The target is an SH3 domain-containing protein from Anaerococcus, possibly just one domain of it: MILSSCQKEDDYQPQEITIHENQKEEKSDDSLQIDGLYEVTDDADIYADMDEETAFDKLEKGSFVKIEGESENGFVRVELDGDSFYIKTKYLKEI

The starting minibinder is: NSVSPKELKEIIREIVKSLMKKNGGYVDVEEAYRITVSILRQNGAEYEEKVIVILIRRMIRLLAN

Backbone model:
């Protein structure tokens, strides 16, 4: 059963045997680079914890943050101006 | 909690503005924190220290340009 390659590996090698390029088919949250600089792509809530109920402020679109941890349940810990808090991973893009 | 995050930010804004005027633009974060907690307690509200400190620091930066 090789369909897992379409699922898991996501390469249907019809084009190129570029195994390394196949991982781009899914930009999952686990591709974040620790200590990497990311841009906030839209106004987004920031949270005290990995919990929707802990929202306490917002960052504006265009803010830059440094990644401090792995994405978990759609949240990631970031640093801005010496403060650490959580933001939804979907609002971050690599610069 | 009888004080929402938006209301907390408004409280902190007034505290930071007052301290900046009193101290020539400087804000002692610990002093701002103590005042904020005092007001929250009078209103039956409570927030984590880190949330209050982050909001104070962000307000200082906002008002200082």
């Amino acid at each position: 059963m090789i369909l897992s390659s379409c699922q898991k590996e996501d390469d249907y090698q019809p084009q190129e045997i570029t195994i390394h390029e196949n991982q781009k088919e899914e930009k999952s949250d686990d591709s974040l680079q620790i200590d990497g600089l990311y841009e906030v792509t839209d106004d987004a809530d920031i949270y005290a914890d990995m919990d929707e109920e802990t929202a306490f402020d917002k960052l504006e679109k265009g803010s830059f943050v440094k990644i401090e941890g792995e994405s978990e349940n759609g949240f990631v810990r970031v640093e801005l101006d010496g403060d650490s808090f959580y933001i939804k991973t979907k609002y971050l893009k690599e610069i | 909690n009888s004080v929402s995050p938006k209301e907390l930010k408004e409280i902190i804004r007034e505290i930071v503005k007052s301290l900046m005027k009193k101290n020539g633009g400087y804000v002692d974060v610990e002093e701002a924190y103590r005042i904020t907690v005092s007001i929250l307690r009078q209103n039956g509200a409570e927030y984590e220290e880190k949330v209050i400190v982050i909001l104070i620091r962000r307000m200082i930066r906002l008002l200082a340009n």

All structures and outcomes here come from a model that predicts structure, and none has been tested experimentally.

What happens when the first round makes I54H and L55V in the binder's third helix?

Predicted binding is greatly reduced, so the starting sequence remains the working design. Binder Ile54 originally lies against the target's Phe56, Asp83 and Phe85, and Leu55 against its Phe56 and Asp57. With a more polar ring at one position and a shorter side chain at the other, the model cannot place the binder reliably. Either change could spoil the fit against this aromatic patch.

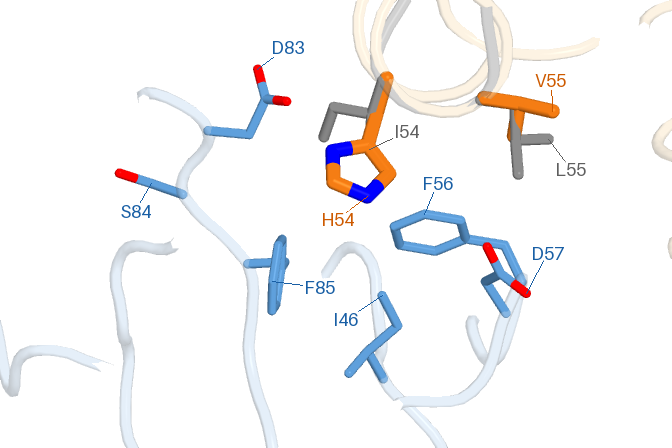
I54H and L55V overlaid on the earlier pose, with old side chains gray, new ones orange, and target residues, including Phe56, Asp57 and Phe85, blue. Only one of the repeated predictions is pictured each time, with dashes for its possible hydrogen bonds; the discussion ignores those that don't recur across predictions.

How does the binder fare with P5V in its first helix and E48P in a loop?

It ranks about the same, and neither change is kept. Valine rests on target Phe56 as proline does, while Pro48 gives up the glutamate's glancing contact with target Ala48. Binder Lys50 gains a hydrogen bond to the backbone of target Ser84 but stops packing against Ala48, and binder Lys9 stops packing against target Asp57. These differences may offset one another.

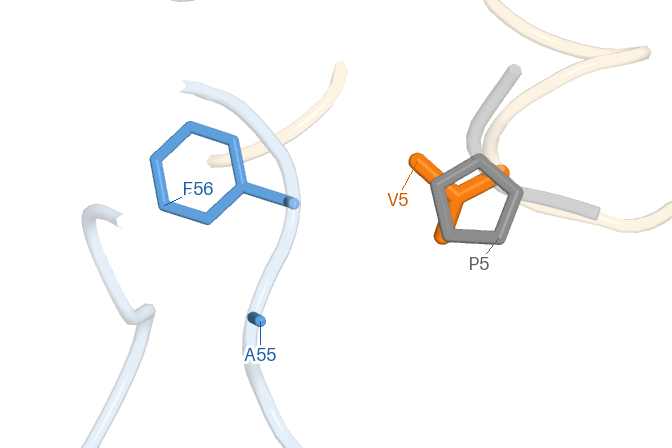
P5V beside target Ala55 and Phe56.

What does R61H do, near the end of the third helix?

The binder becomes far less likely to bind, by the model, and the change is dropped. Its Arg61 leans on target Asp81 and forms a salt bridge with it. Histidine is shorter and mostly uncharged, which may explain why no dependable binding position emerges.

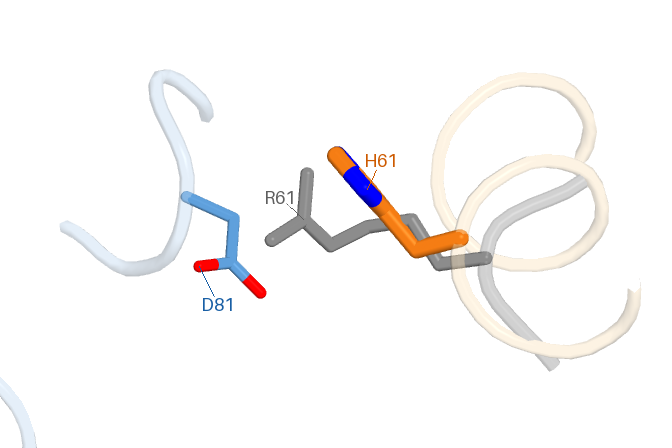
R61H beside target Asp81.

And if I54V is paired with R57N in the same helix?

The pair ranks far lower and is discarded. Binder Arg57 packs against target Asp83, forms a salt bridge with it, and hydrogen-bonds to the backbone of Asp81. Asparagine lacks that reach and charge, while valine offers less surface to the target's aromatic rings. The variant's placement is uncertain, and the effects cannot be separated.

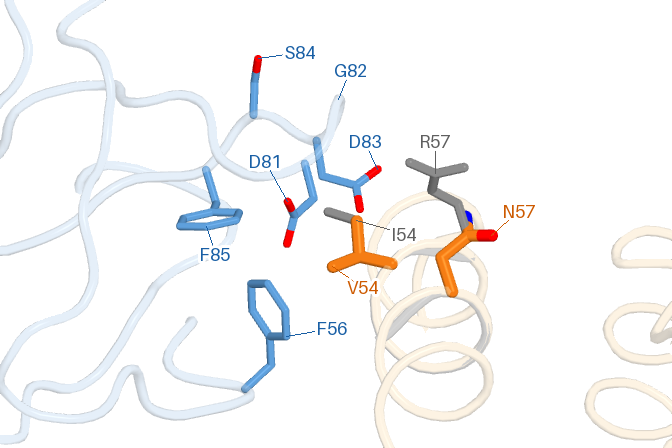
I54V and R57N overlaid on the earlier pose, near target Phe56, Asp81, Asp83 and Phe85.

What about an aromatic side chain, with I54Y?

The modelled interaction gets much weaker, so the binder keeps Ile54. A ring might seem a natural partner for target Phe56 and Phe85, but the model finds no convincing arrangement. Tyrosine is probably too bulky, or the wrong shape, for the space isoleucine fills.

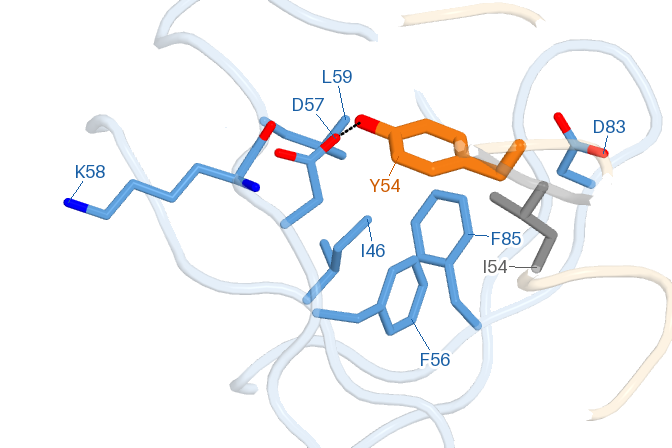
I54Y among target residues including Ile46, Phe56 and Phe85.

How does L55V do on its own?

Predicted affinity decreases sharply, and leucine stays. Valine is shorter and less suited to a helix, so it may fail to reach target Phe56 and Asp57 as binder Leu55 does. This half of the first round is enough by itself to leave the complex poorly defined.

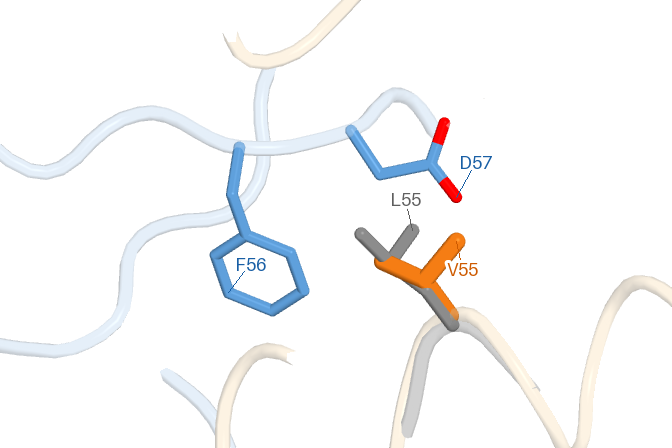
L55V overlaid on the earlier pose, beside target Phe56 and Asp57.

What comes of making binder position 57 hydrophobic with R57L?

This variant ranks far below the working design and is set aside. Leucine suits a helix, but its side chain can supply neither the salt bridge to target Asp83 nor the hydrogen bond to the Asp81 backbone. The lack of a reliable placement suggests that nonpolar bulk is not enough here.

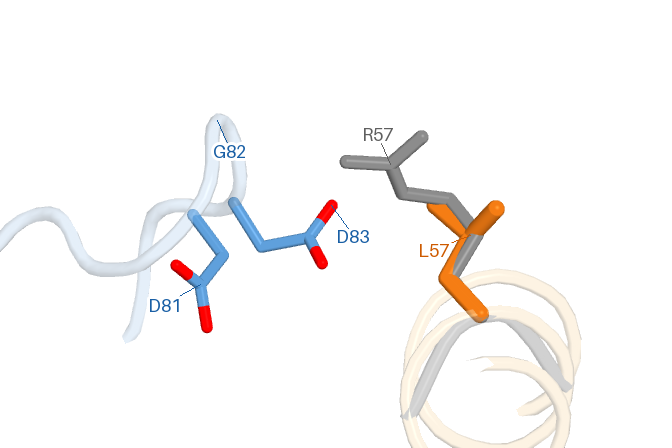
R57L overlaid on the earlier pose, beside target Asp81, Gly82 and Asp83.

What is the effect of E48W, in the loop before the third helix?

Predicted binding is improved, and this variant becomes the working design. Where the glutamate only brushes target Ala48, binder Trp48 lies against both Ala48 and Asp49. The binder shifts, and its Lys50 no longer packs against target Ala48, though their hydrogen bond remains. The broad ring probably adds useful contact, and removing a negative charge near an acidic surface may help. Charge alone seems an incomplete explanation, since the round containing E48P brings no gain.

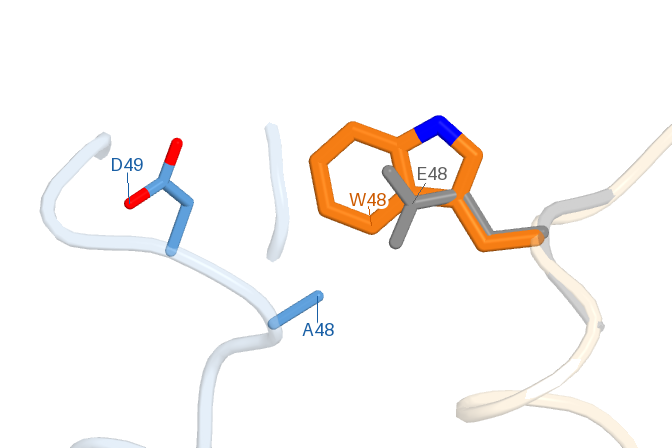
E48W beside target Ala48 and Asp49.

With Trp48 in place, what does K50I do early in the third helix?

The modelled interaction gets weaker, so lysine is retained. Binder Lys50 hydrogen-bonds to the backbone of target Ala48, whereas isoleucine makes no lasting contact and the binder moves. That bond plausibly helps position this end of the helix.

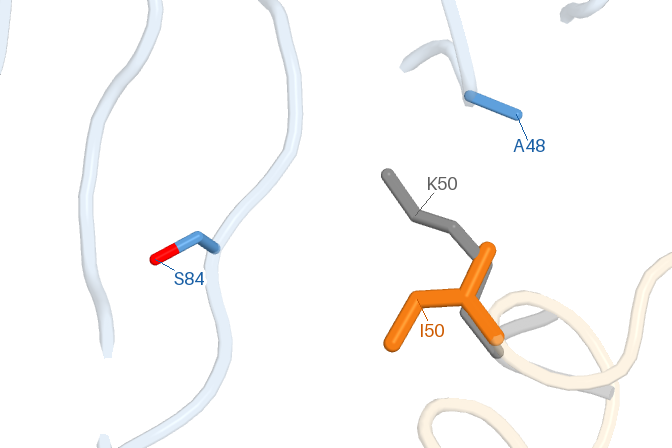
K50I near target Ala48 and Ser84.

How do K9R in the first helix and R58L in the third do together?

By the model, the pair is much less likely to bind, and it is not adopted. Binder Lys9 and Arg58 both form salt bridges with target Asp57, and Arg58 also hydrogen-bonds to the backbone of target Lys58. K9R preserves a positive charge while R58L removes one, making the latter the likelier reason the binder finds no clear seat.

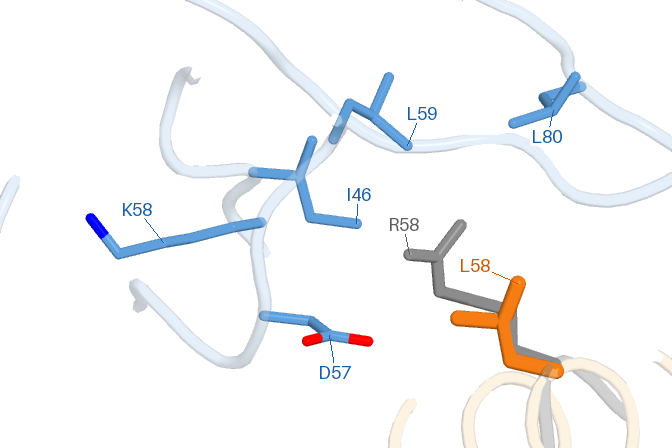
R58L overlaid on the earlier pose, near target Asp57, Lys58 and Leu59.

What if R58L is made alone?

Predicted binding is again greatly reduced, and the binder keeps Arg58. Even with its Lys9 untouched, it cannot be placed with confidence. Target Ile46, Leu59 and Leu80 are nearby, but leucine apparently gains too little from them to replace arginine's polar contacts.

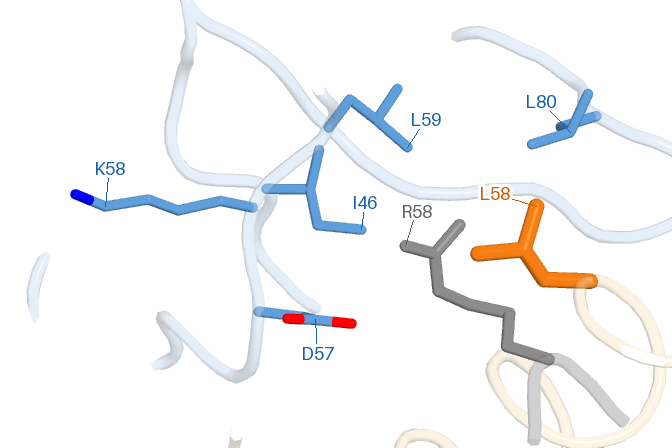
R58L with target Ile46, Asp57, Lys58, Leu59 and Leu80.

Where do V51I and R57E, both in the third helix, leave the design?

It ranks far lower, and both are dropped. R57E puts a negative charge where the binder faces target Asp81 and Asp83, so repulsion could explain the ill-defined complex. V51I enlarges a side chain that rests on target Phe56, but its own effect is unknown.

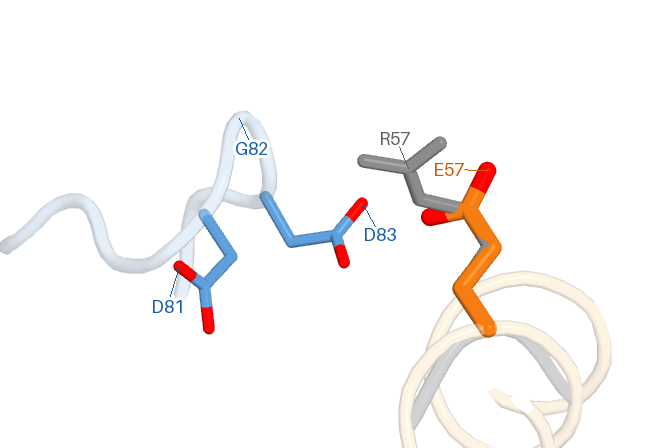
R57E overlaid on the earlier pose, beside target Asp81, Gly82 and Asp83.

What follows from combining I54L with R61K?

Predicted affinity decreases greatly, so the working design stands. Binder Leu54 touches the same target residues as isoleucine, but Lys61 makes no steady contact, losing the salt bridges Arg61 now forms with target Asp81 and Asp83. The binder shifts: its Tyr47 meets target Ala48 and Asp49, its Trp48 trades Asp49 for Phe56, its Lys50 loses the backbone hydrogen bond, and its Lys9 stops packing against Asp57. Shape seems to matter even when chemical class is conserved, though either change could be responsible.

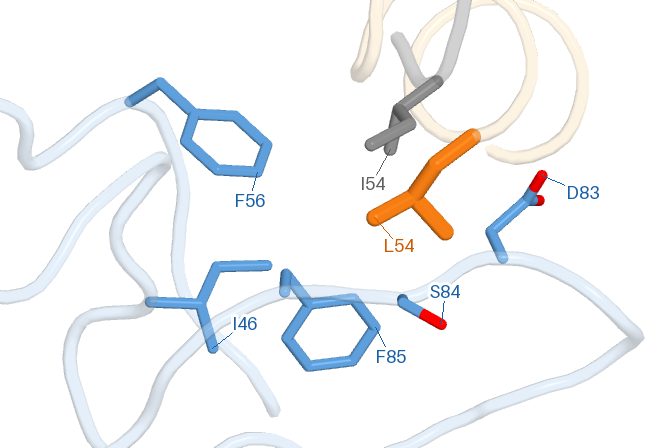
I54L among target residues including Phe56, Asp83 and Phe85.

How about K9I together with R57L?

The modelled interaction gets far weaker, and neither is carried forward. Nonpolar side chains replace the binder's salt-bridge partners for target Asp57 and Asp83, and no trustworthy arrangement appears. R57L alone is already very costly in the starting design, so this round says little about K9I.

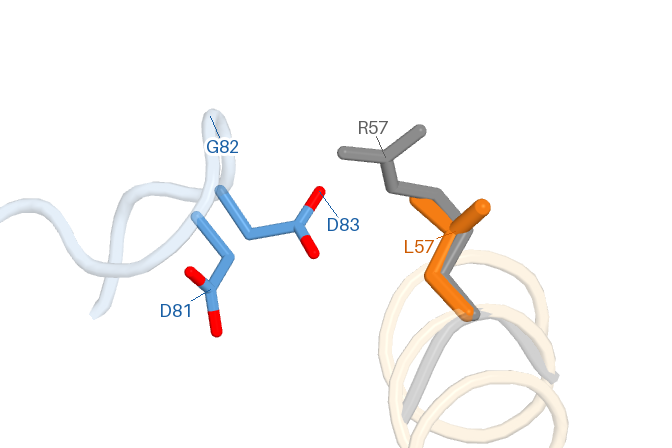
R57L laid onto the earlier pose, with target Asp81, Gly82 and Asp83.

What do S4T, in the binder's opening loop, and I54M produce?

The variant ranks much lower and is discarded. Binder position 4 stays clear of steady contact either way, while Met54 keeps isoleucine's partners and also reaches target Ile46. As the binder shifts, its Tyr47 takes over target Ala48 and Asp49, its Trp48 moves to target Thr54, and its Lys9 loses packing against Asp57. The longer methionine may push the interface out of register, although it is not tested alone.

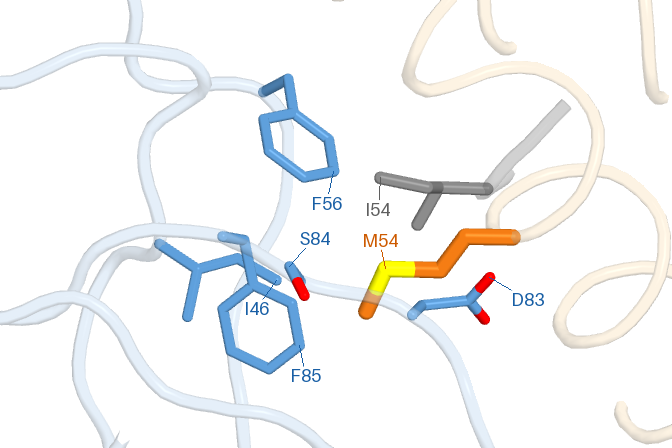
I54M near target Ile46, Phe56, Asp83 and Phe85.

What does a polar, neutral side chain do in R58Q?

The model makes binding far less likely, so arginine stays. Glutamine can form hydrogen bonds but cannot reproduce binder Arg58's salt bridge with target Asp57. As with leucine, the placement becomes unreliable, which suggests a need for arginine's charge, its reach, or both.

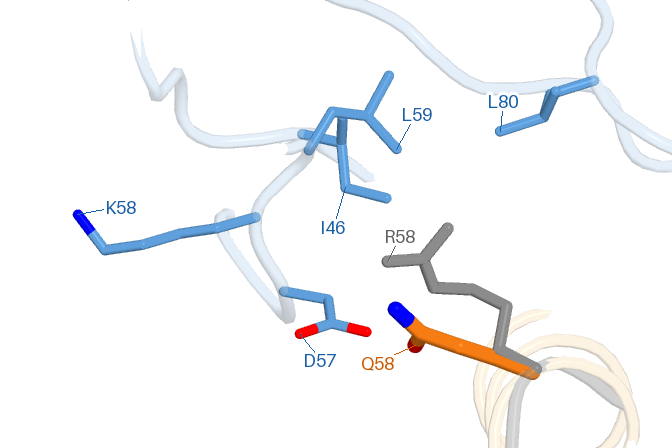
R58Q overlaid on the earlier pose, near target Asp57, Lys58 and Leu59.

How does the working design respond to K9Y with R61H?

Predicted binding falls steeply, and both changes are rejected. The binder gives up the positive groups that pair with target Asp57, Asp81 and Asp83, and the model cannot settle where it sits. Given its earlier result, R61H could account for this without any contribution from K9Y.

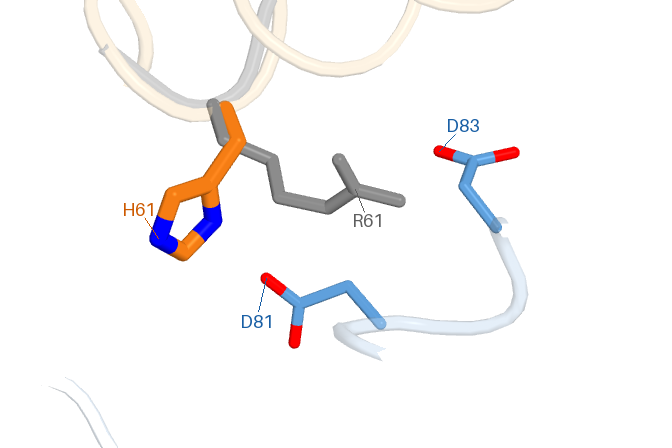
R61H overlaid on the earlier pose, beside target Asp81 and Asp83.

And histidine one helical turn earlier, with R57H?

This also ranks far lower and is not kept. Histidine joins asparagine, leucine and glutamate at binder position 57 in giving no well-defined complex. None has arginine's long, positively charged side chain, which is probably what lets it engage target Asp83 and the Asp81 backbone together.

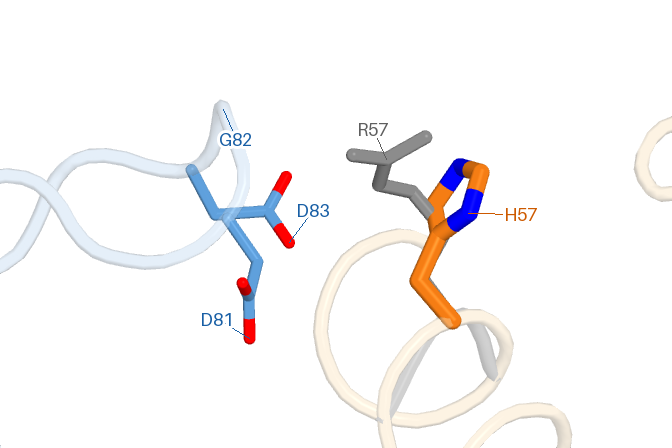
R57H overlaid on the earlier pose, beside target Asp81, Gly82 and Asp83.

What happens with P5V and K22E, both in the first helix?

Predicted affinity increases, and both changes enter the working design. Binder Val5 rests on target Phe56 as proline does, position 22 has no steady target contact before or after, and binder Ile54 loses its contact with target Phe85. These contacts do not explain the gain. P5V brings no improvement in its earlier pairing with E48P, and K22E is never tried alone, so neither can take the credit.

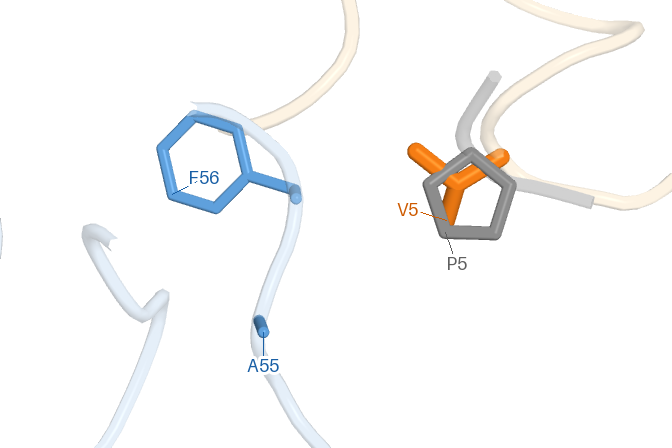
P5V next to target Ala55 and Phe56.

Which design comes out best overall?

The one carrying P5V, K22E and E48W ranks far higher than the start and has a confidently predicted interface. Its sequence is: NSVSVKELKEIIREIVKSLMKENGGYVDVEEAYRITVSILRQNGAEYWEKVIVILIRRMIRLLAN

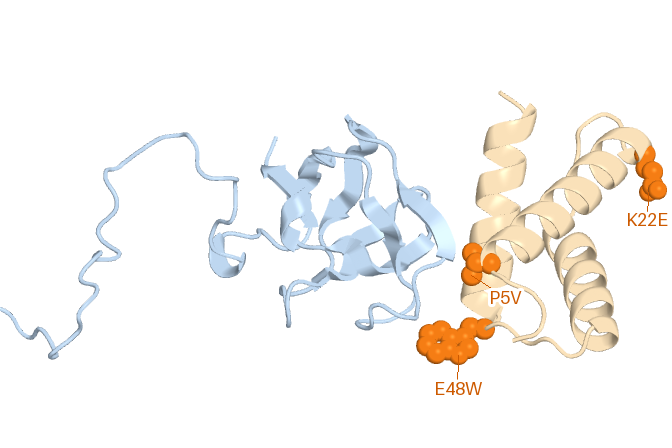
The whole final complex, with the target pale blue, the binder pale orange, and the side chains changed by P5V, K22E and E48W as orange spheres.

What, then, does this target want from a binder?

The predictions favor a helix that combines closely fitted hydrophobic side chains with long, positive ones. Binder Val51, Ile54 and Leu55 cover target Phe56, joined by Val5 from the first helix. Binder Arg57, Arg58 and Arg61 pair with target Asp83, Asp57 and Asp81 respectively, and binder Lys9 also pairs with Asp57. At the target's Ala48 and Asp49 loop, the model prefers a broad tryptophan at binder position 48 and a hydrogen-bonding lysine at 50.

The predictions argue against replacing any of those arginines, shortening Leu55 or putting isoleucine at position 50. Every variant that alters Ile54 also ranks far lower, though only tyrosine is tested alone. The predicted gains come from changes outside the third helix, with its side chains left as they are.